# Side-chain changes in a minibinder against an Actinomycetospora DUF3293 protein

The starting design is a helical minibinder of 77 residues that rests mainly through its fourth helix on the target, a DUF3293 domain-containing protein from Actinomycetospora.

Target sequence: MPDPSGPPPRDERLAGYRRAQVVFTRPDGGRLTVRPAARPGPYPCGASPVHVLTAHNPGPERPGDAENRRRQRALEADLAAAGLTVVRAVASAPDGTHAEESAAVVGWDDAAALALARRHGQDALFRWSAEAWEVVPCDGGPPLRSGWTVERG

Starting binder sequence: SRDRIMREIRSYSTVADVRRAFDEYVRLNSSSKDLSSDDGNFRGIKSAFDKAAAAGDLAKAKFANKQLVLYHALMAD

This is the structural model for those sequences.
């Protein structure tokens, strides 16, 4: 008999993405934190989007830290091979727990970003634009949109 | 404005023009810590640009130039 307690269902995993914050590290050690919120906040990149991807914990899997690091290096290698430069980011629960190393890419193609997240078995990626903070499901489901706040510090 | 700069980058037809635009952006923003040789993200963008330009790859050179401008926008105060 299959284990009835199995991994969380898809919609529960996506709900986790919707609650997450993303922290970008500035070169001087400062931080830029983006959190979902009811209203749109400031957006720095004009008409171009920012995509935030991770290779940690594909789908329902929860491997150990060493495996997640290897997966993240493989994602970064794919980005480098495509000629893309990564801004380091961390996605986490609002209190900073369940942190996942992530890669932010500015000005990248939506379809290419989604295809790469799919290749790395991810449930979703984050897309940030002047219009919305979005959780974009890799299975083709509709984006989960919200406003956002930005905290620098 | 950064939107104007992005439109200008799209319009260039030679790697030489894109190189000039890249170098001018760095020069005009030389006080920014984000656009210094001490910044790993800037080094990555410049390396990608230099590689594309050496290969004569106009599209990749333009893209690296766009990433420079957008990276600066993302991280600036």
């Amino acid at each position: 008999m299959p284990d009835p307690s199995g991994p969380p269902p898809r919609d529960e995993r996506l709900a986790g993405y919707r609650r997450a914050q993303v922290v970008f590290t500035r070169p001087d050690g400062g931080r830029l934190t983006v959190r979902p919120a009811a209203r749109p906040g400031p957006y720095p990149c004009g008409a171009s989007p920012v995509h935030v991807l991770t290779a940690h914990n594909p789908g329902p899997e929860r491997p150990g830290d060493a495996e997640n690091r290897r997966r993240q290096r493989a994602l970064e290698a794919d980005l480098a091979a495509a000629g893309l430069t990564v801004v380091r980011a961390v996605a986490s629960a609002p209190d900073g727990t369940h942190a996942e190393e992530s890669a932010a890419v500015v000005g990248w193609d939506d379809a290419a970003a989604l295809a790469l997240a799919r290749r790395h078995g991810q449930d979703a990626l984050f897309r940030w634009s002047a219009e919305a903070w979005e959780v974009v499901p890799c299975d083709g489901g509709p984006p989960l949109r919200s406003g956002w706040t930005v905290e620098r510090g | 404005s950064r939107d104007r700069i992005m439109r200008e980058i799209r319009s260039y037809s030679t790697v030489a023009d894109v190189r000039r635009a890249f170098d001018e952006y760095v020069r005009l923003n030389s006080s920014s810590k984000d656009l210094s040789s001490d910044d790993g993200n800037f080094r990555g963008i410049k390396s990608a640009f230099d590689k594309a330009a050496a290969a004569g790859d106009l599209a990749k050179a333009k893209f690296a130039n766009k990433q420079l401008v957008l990276y600066h926008a993302l991280m600036a105060d």

Along helix 4, binder Phe63 lies against target Leu84, Gly107 and Trp108, and binder Gln67 hydrogen-bonds to the backbone of target Thr85 and Val106. The binder's Leu70, Tyr71, Leu74 and Met75 together cover target Cys45, Ser48, Val106, Val87 and Arg26. Elsewhere, binder Ile45 meets target Thr85, and binder Asp39 meets target Pro27.

All structures and outcomes here are computed rather than measured, so experiments might show otherwise. Each mutant is made from, and compared with, the best design so far, called the parent.

## F63A+L74H

If the binder takes on F63A+L74H, its engagement with the target is predicted to be severely impaired. Alanine removes the ring lying against target Leu84, Gly107 and Trp108, while histidine puts a polar ring where leucine meets target Cys45 and Val87. The mutant cannot be placed reliably on the target, and this pair alone does not show which change is responsible.

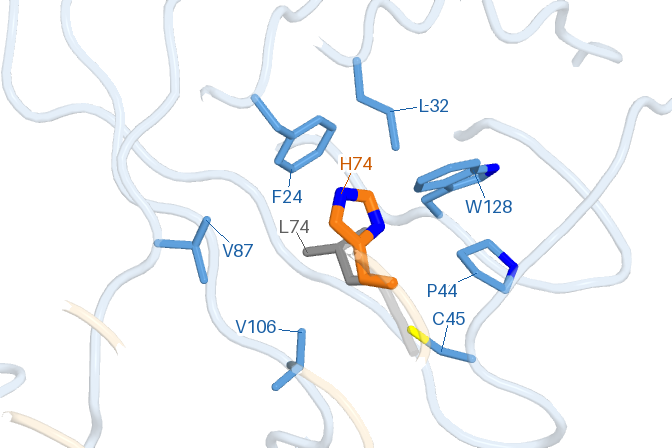
L74H overlaid on the parent's pose near target Cys45, Val87 and Val106, with the old side chain gray, the new one orange and target residues blue. Here and below, any dashes link polar atoms that lie close in one sampled model; the description keeps to bonds found in a majority of the models.

## D34V

Should the binder carry D34V, its predicted affinity for the target rises sharply. Asp34, in a binder loop, has no stable contact with the target, whereas valine rests against target Pro27. A small nonpolar side chain plausibly suits the proline ring better than a carboxylate that prefers water. This mutant becomes the parent.

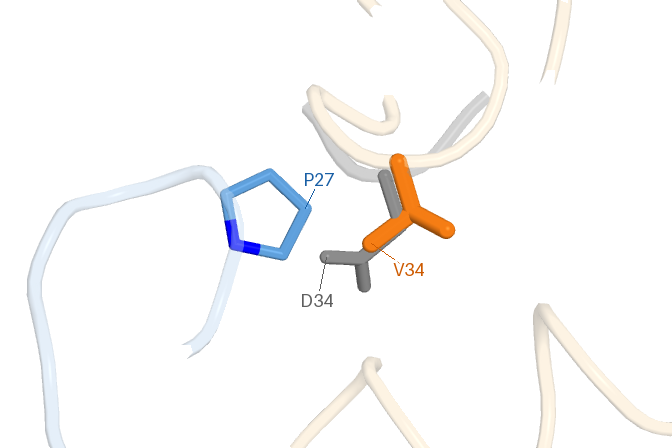
D34V beside target Pro27.

## F63M+L74N

Predicted binding after F63M+L74N is greatly reduced. In the parent, binder Phe63 now touches target Gly83 and Leu84, and binder Leu74 touches target Cys45 and Val106. Methionine remains hydrophobic, but asparagine brings an amide to a nonpolar patch, which may be the costlier change. No dependable bound structure emerges to confirm this.

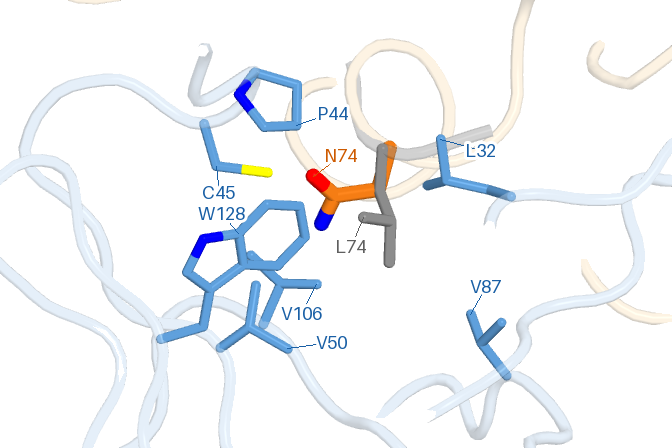
L74N overlaid on the parent's pose among target Leu32, Cys45, Val87 and Val106.

## N41Y+Y71I

If the binder takes on N41Y+Y71I, its engagement is expected to be preserved. On helix 3, binder Asn41 touches target Thr85 and hydrogen-bonds to the backbone of Val86. Tyrosine bonds instead to the target backbone at Thr25 and Arg88, and lies against Pro27, Thr85 and Val87. Binder Ile71 keeps target Thr85 but gives up Val87, while binder Leu74 gains target Leu32. Gains and losses may cancel, and the parent is retained.

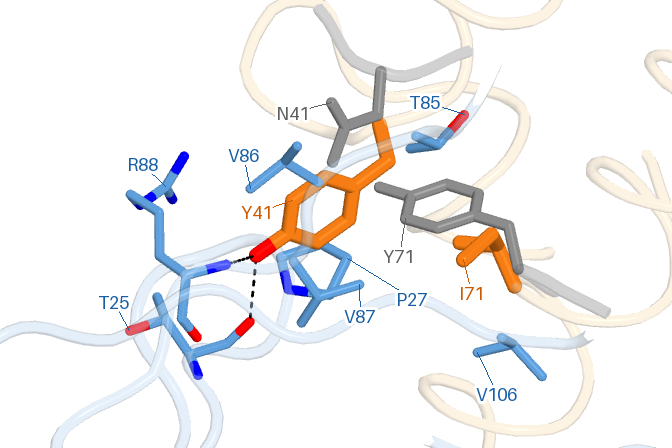
N41Y+Y71I with target Thr25, Pro27 and Thr85 through Arg88.

## R2I+L74R

Should the binder carry R2I+L74R, its computed affinity falls steeply. Arg2, on binder helix 1, only grazes target Pro44, so there seems little to lose there. The likelier cause is the charge that binder Arg74 would bring against target Cys45 and Val106, although the mutant's position on the target is uncertain.

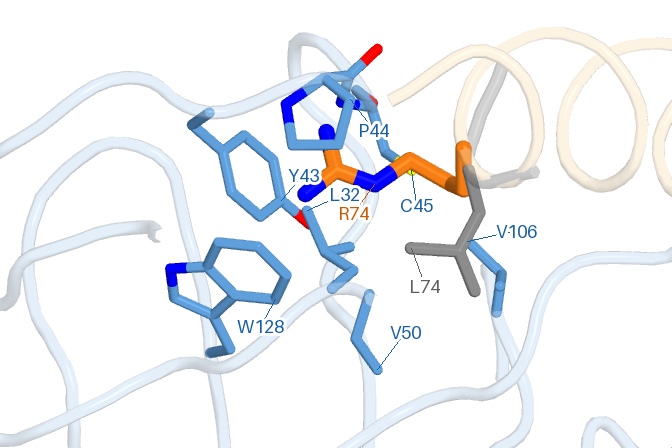
L74R overlaid on the parent's pose near target Pro44, Cys45, Val106 and Trp128.

## V34Y+L74Q

Modelled binding after V34Y+L74Q is much weaker, with no well-defined complex. Tyrosine adds bulk where the binder loop meets target Pro27, and glutamine puts a polar group by target Cys45 and Val106. Every polar replacement of binder Leu74 so far accompanies a large loss, which suggests a need for a hydrophobic residue, though each comes with a second change.

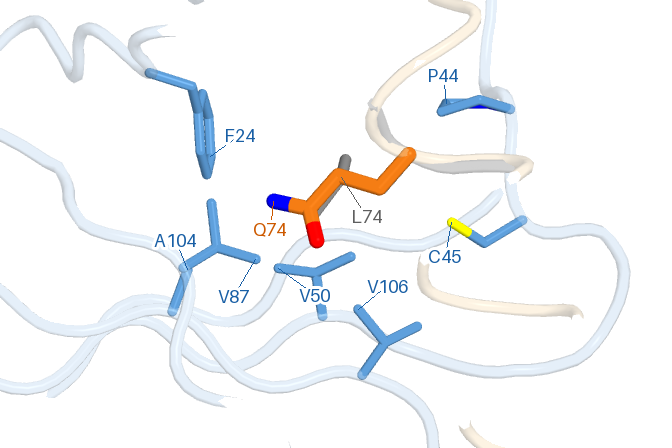
L74Q overlaid on the parent's pose near target Phe24, Cys45, Val87 and Val106.

## D3H

If the binder takes on D3H, its predicted engagement stays about the same. Asp3, on binder helix 1, hydrogen-bonds to the backbone of target Ala47, while histidine only brushes that residue and Gly46. The bond appears to contribute little, perhaps because water can replace it. The change is not carried forward.

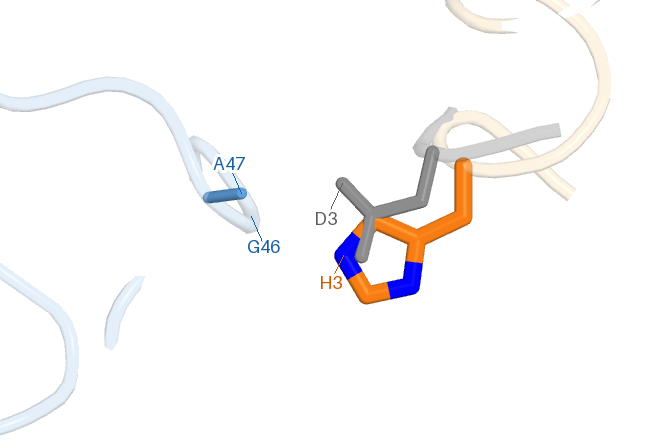
D3H beside target Gly46 and Ala47.

## L70Q+Y71L

Should the binder carry L70Q+Y71L, its affinity is expected to drop sharply. In the parent, binder Leu70 sits against target Ser48 and Val106, and binder Tyr71 covers target Thr85 and Val87. Added polarity at the first position or loss of the ring at the second could loosen this packing, but the mutant has no trustworthy placement from which to judge.

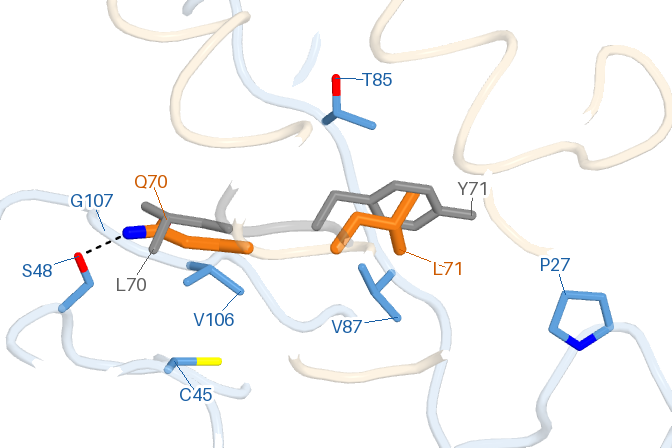
L70Q+Y71L with target Ser48, Thr85, Val87 and Val106.

## Q67T+Y71L

Predicted binding after Q67T+Y71L is greatly reduced. Binder Gln67 hydrogen-bonds to the target backbone at Thr85 and Val106 and to the Thr85 side chain. The shorter threonine keeps only the side-chain bond, and binder Leu71 holds target Val87 but not Thr85.

The surrounding interface also shifts. Binder Ile45, Leu70 and Met75 lose target Thr85, Ser48 and Pro27, respectively, while binder Asn41, Lys60 and Leu70 gain target Arg88, Gly83 and Val87. The lost backbone bonds are a plausible cause, but Y71L, shared with the previous mutant, may also contribute.

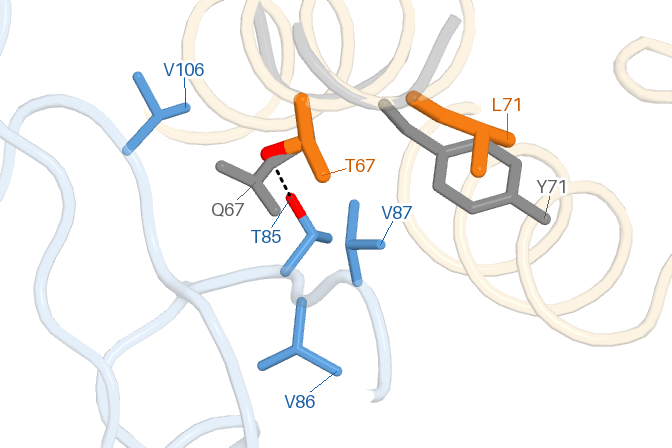
Q67T+Y71L, with the parent overlaid on the mutant's pose, beside target Thr85, Val86, Val87 and Val106.

## D39N+L70I

If the binder takes on D39N+L70I, its engagement is predicted to be enhanced. Binder loop residue 39 touches target Pro27 as either aspartate or asparagine. Binder Ile70 keeps target Ser48 and Val106 and also reaches Cys45. The gain could reflect a closer fit of isoleucine, removal of a charge beside the proline, or both. Both changes enter the parent.

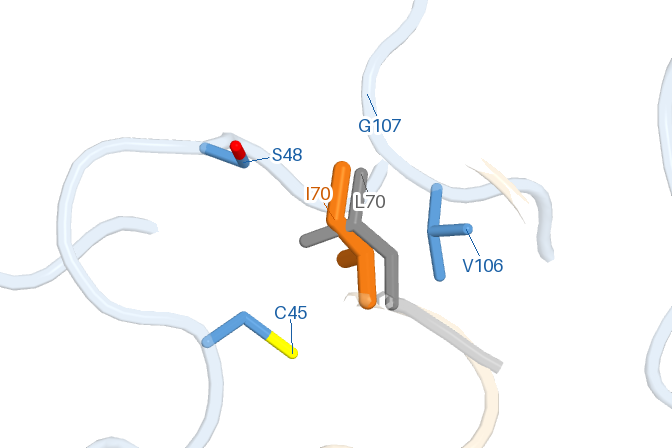
L70I with target Cys45, Ser48, Val106 and Gly107.

## I45E+Y71F

Should the binder carry I45E+Y71F, its modelled affinity falls steeply, and no clear binding position remains. On binder helix 3, glutamate puts a charge where Ile45 leans on target Thr85. Phenylalanine keeps the ring that covers target Thr85 and Val87 but lacks the hydroxyl. Glutamate is the more drastic change chemically, though neither is tested alone.

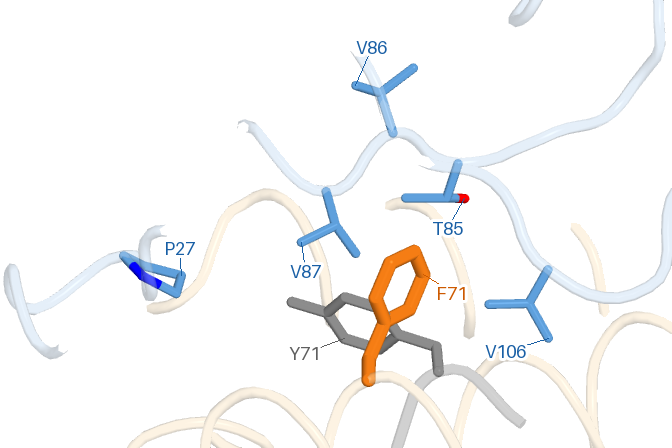
Y71F near target Pro27, Thr85 and Val87.

## I70F+M75Y

Computed binding after I70F+M75Y is far weaker. Binder Ile70 fits against target Cys45, Ser48 and Val106, and the flexible binder Met75 spans target Arg26, Pro27 and Val87. A rigid aromatic ring may be too bulky at either site, but the mutant's bound arrangement is too uncertain to show this.

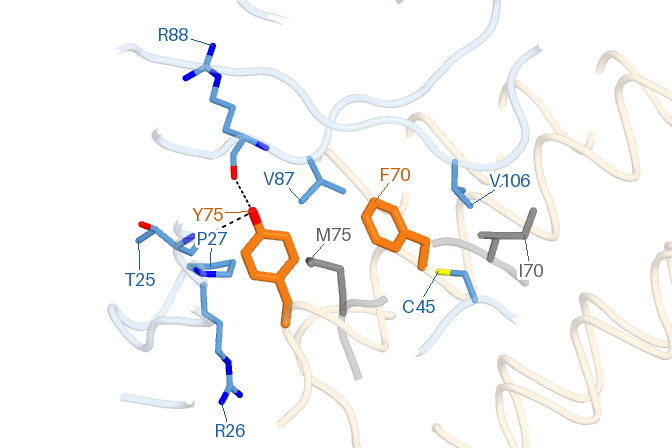
I70F+M75Y with target Arg26, Pro27, Cys45, Val87 and Val106.

## R2V+A48R

If the binder takes on R2V+A48R, its engagement is expected to improve. Binder Arg2, which in this parent hydrogen-bonds to the backbone of target Pro44, gives way to a valine resting on target Cys45. Next to it, binder Asp3 gains contact with target Gly46 and a backbone bond to Ala47.

On helix 3, binder Ala48 makes no lasting contact, whereas the long arginine lies against target Gly83 and hydrogen-bonds to its backbone and to Thr85. Either site could supply the benefit, and the pair is carried forward.

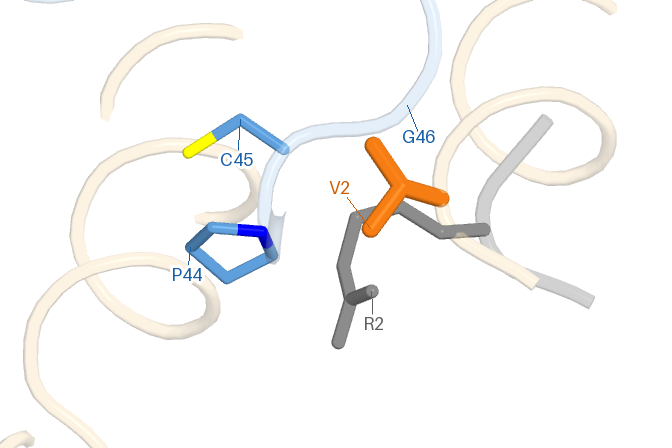
R2V beside target Pro44, Cys45 and Gly46.

## N41F

Should the binder carry N41F, its predicted affinity falls sharply. Phenylalanine touches target Thr85 and Val87 but cannot replace the asparagine's hydrogen bond to the Val86 backbone. Binder Val2 and Phe63 also lose target Cys45 and Gly83, respectively, and binder Gln67 loses its bond to the target Thr85 side chain. Tyrosine, tolerated here alongside Y71I, makes backbone bonds of its own, so the missing polar group seems a better explanation than ring size.

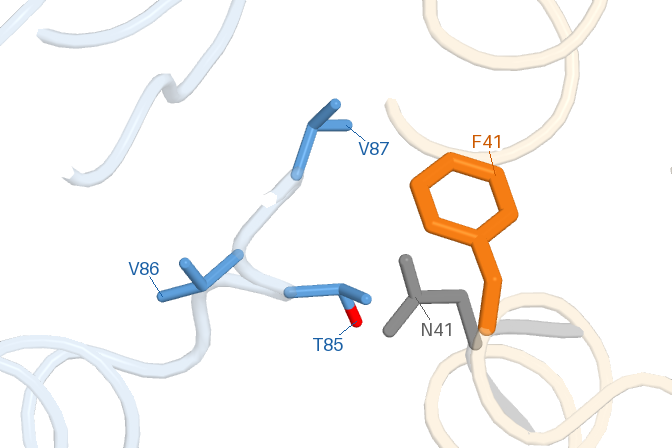
N41F beside target Thr85, Val86 and Val87.

## Q67R

Modelled binding after Q67R is reduced. Arginine keeps the backbone bond to target Val106 and adds one to Gly107, but abandons Leu84 and Thr85. Binder Val2 and Ile70 lose target Cys45, and binder Arg48 loses its bond to target Thr85. Glutamine seems to have the length and the donor and acceptor groups to bridge target Thr85 and Val106, which neither arginine nor threonine does.

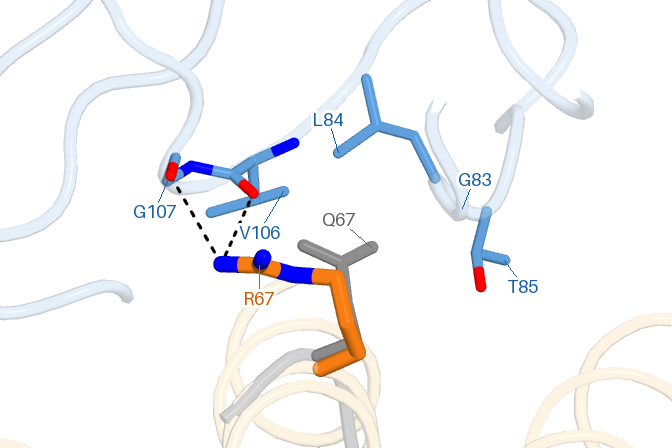
Q67R with target Leu84, Thr85, Val106 and Gly107.

## M75N

If the binder takes on M75N, its engagement is predicted to be severely impaired, and it finds no convincing position on the target. Methionine, near the end of binder helix 4, lies across target Arg26, Pro27 and Val87. The shorter, polar asparagine probably cannot provide the same nonpolar cover.

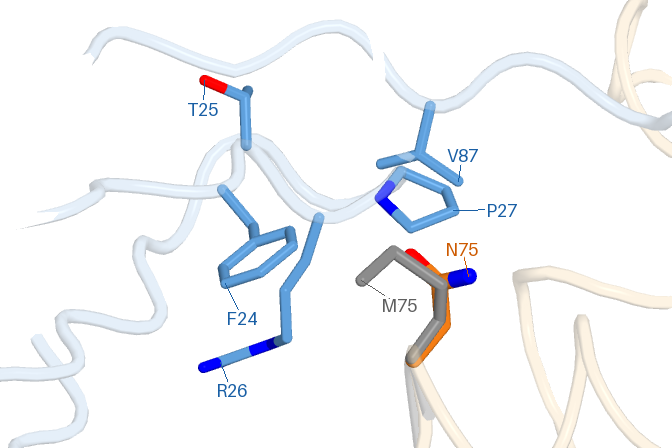
M75N overlaid on the parent's pose near target Arg26, Pro27 and Val87.

## F63A

Should the binder carry F63A, its computed affinity holds steady. Alanine gives up the ring's contacts with target Gly83 and Leu84, so these appear dispensable in this parent. That points to binder position 74 as the source of the losses with F63A+L74H and F63M+L74N, although those mutants come from earlier parents lacking Arg48. The parent keeps Phe63.

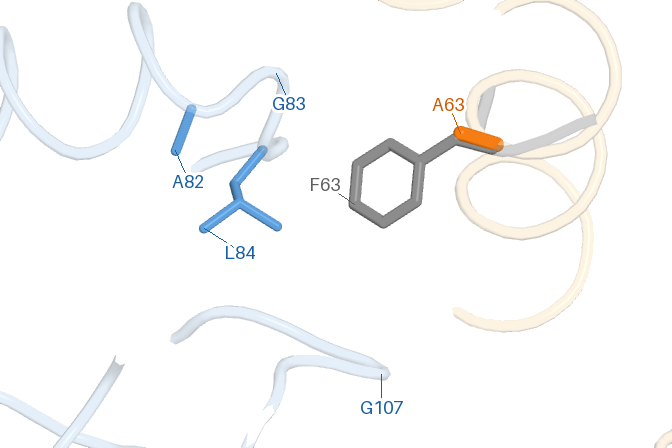
F63A near target Ala82, Gly83, Leu84 and Gly107.

## K33R

Predicted binding after K33R is essentially unchanged. Lys33, in a binder loop, skims target Pro27 and Asp28, while arginine settles against Asp28. Both side chains are positively charged, and the closer contact brings no evident benefit. The change is not kept.

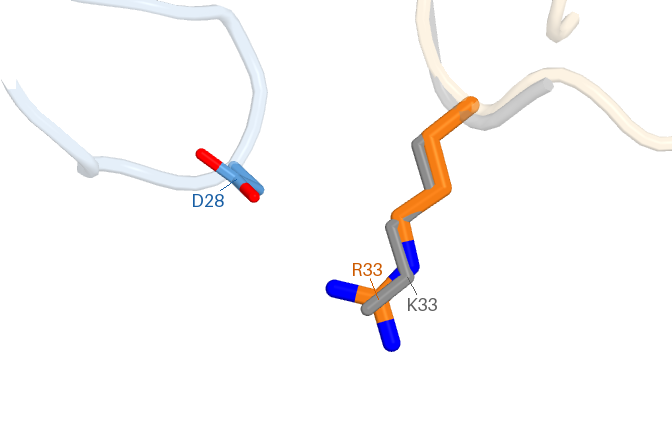
K33R beside target Asp28.

## The design with R2V+D34V+D39N+A48R+L70I

The best design overall carries R2V+D34V+D39N+A48R+L70I. It is predicted to bind far better than the starting design, and its interface is modelled with confidence.

Final binder sequence: SVDRIMREIRSYSTVADVRRAFDEYVRLNSSSKVLSSDNGNFRGIKSRFDKAAAAGDLAKAKFANKQLVIYHALMAD

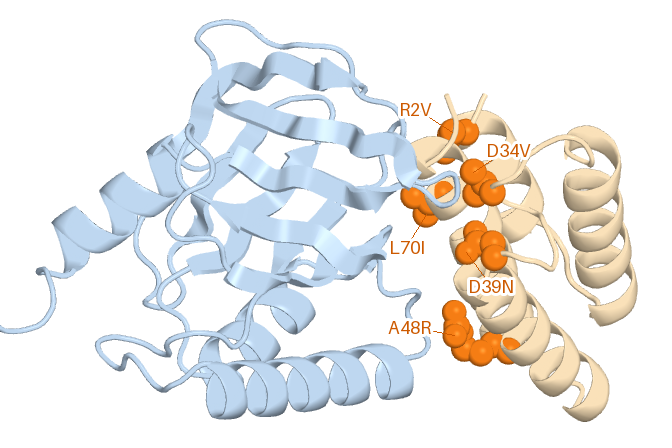
The whole final complex, with the target pale blue, the binder pale orange and side chains that differ from the start as orange spheres.

## What this target wants from a binder

The predictions favor a largely hydrophobic face on binder helix 4, with Ile70 and Leu74 against target Cys45 and Val106, Tyr71 over target Thr85 and Val87, and Met75 across target Arg26, Pro27 and Val87. Binder Ile45 adds packing from helix 3. Beside this face, they favor side chains that hydrogen-bond to the target backbone, particularly binder Gln67 and Asn41.

At the edges, the clearest predicted gain comes from a small nonpolar residue, binder Val34, on target Pro27. Binder Val2 with Arg48, and Asn39 with Ile70, are favored as pairs. Binder positions 3, 33 and 63 each tolerate the single change tried.

The predictions argue against asparagine at binder position 75, phenylalanine at 41 and arginine at 67. Less directly, because the evidence comes from paired changes, they also disfavor polar or charged residues at 45, 70 and especially 74, a shorter side chain at 67, leucine at 71, and aromatic rings at 70 and 75 together.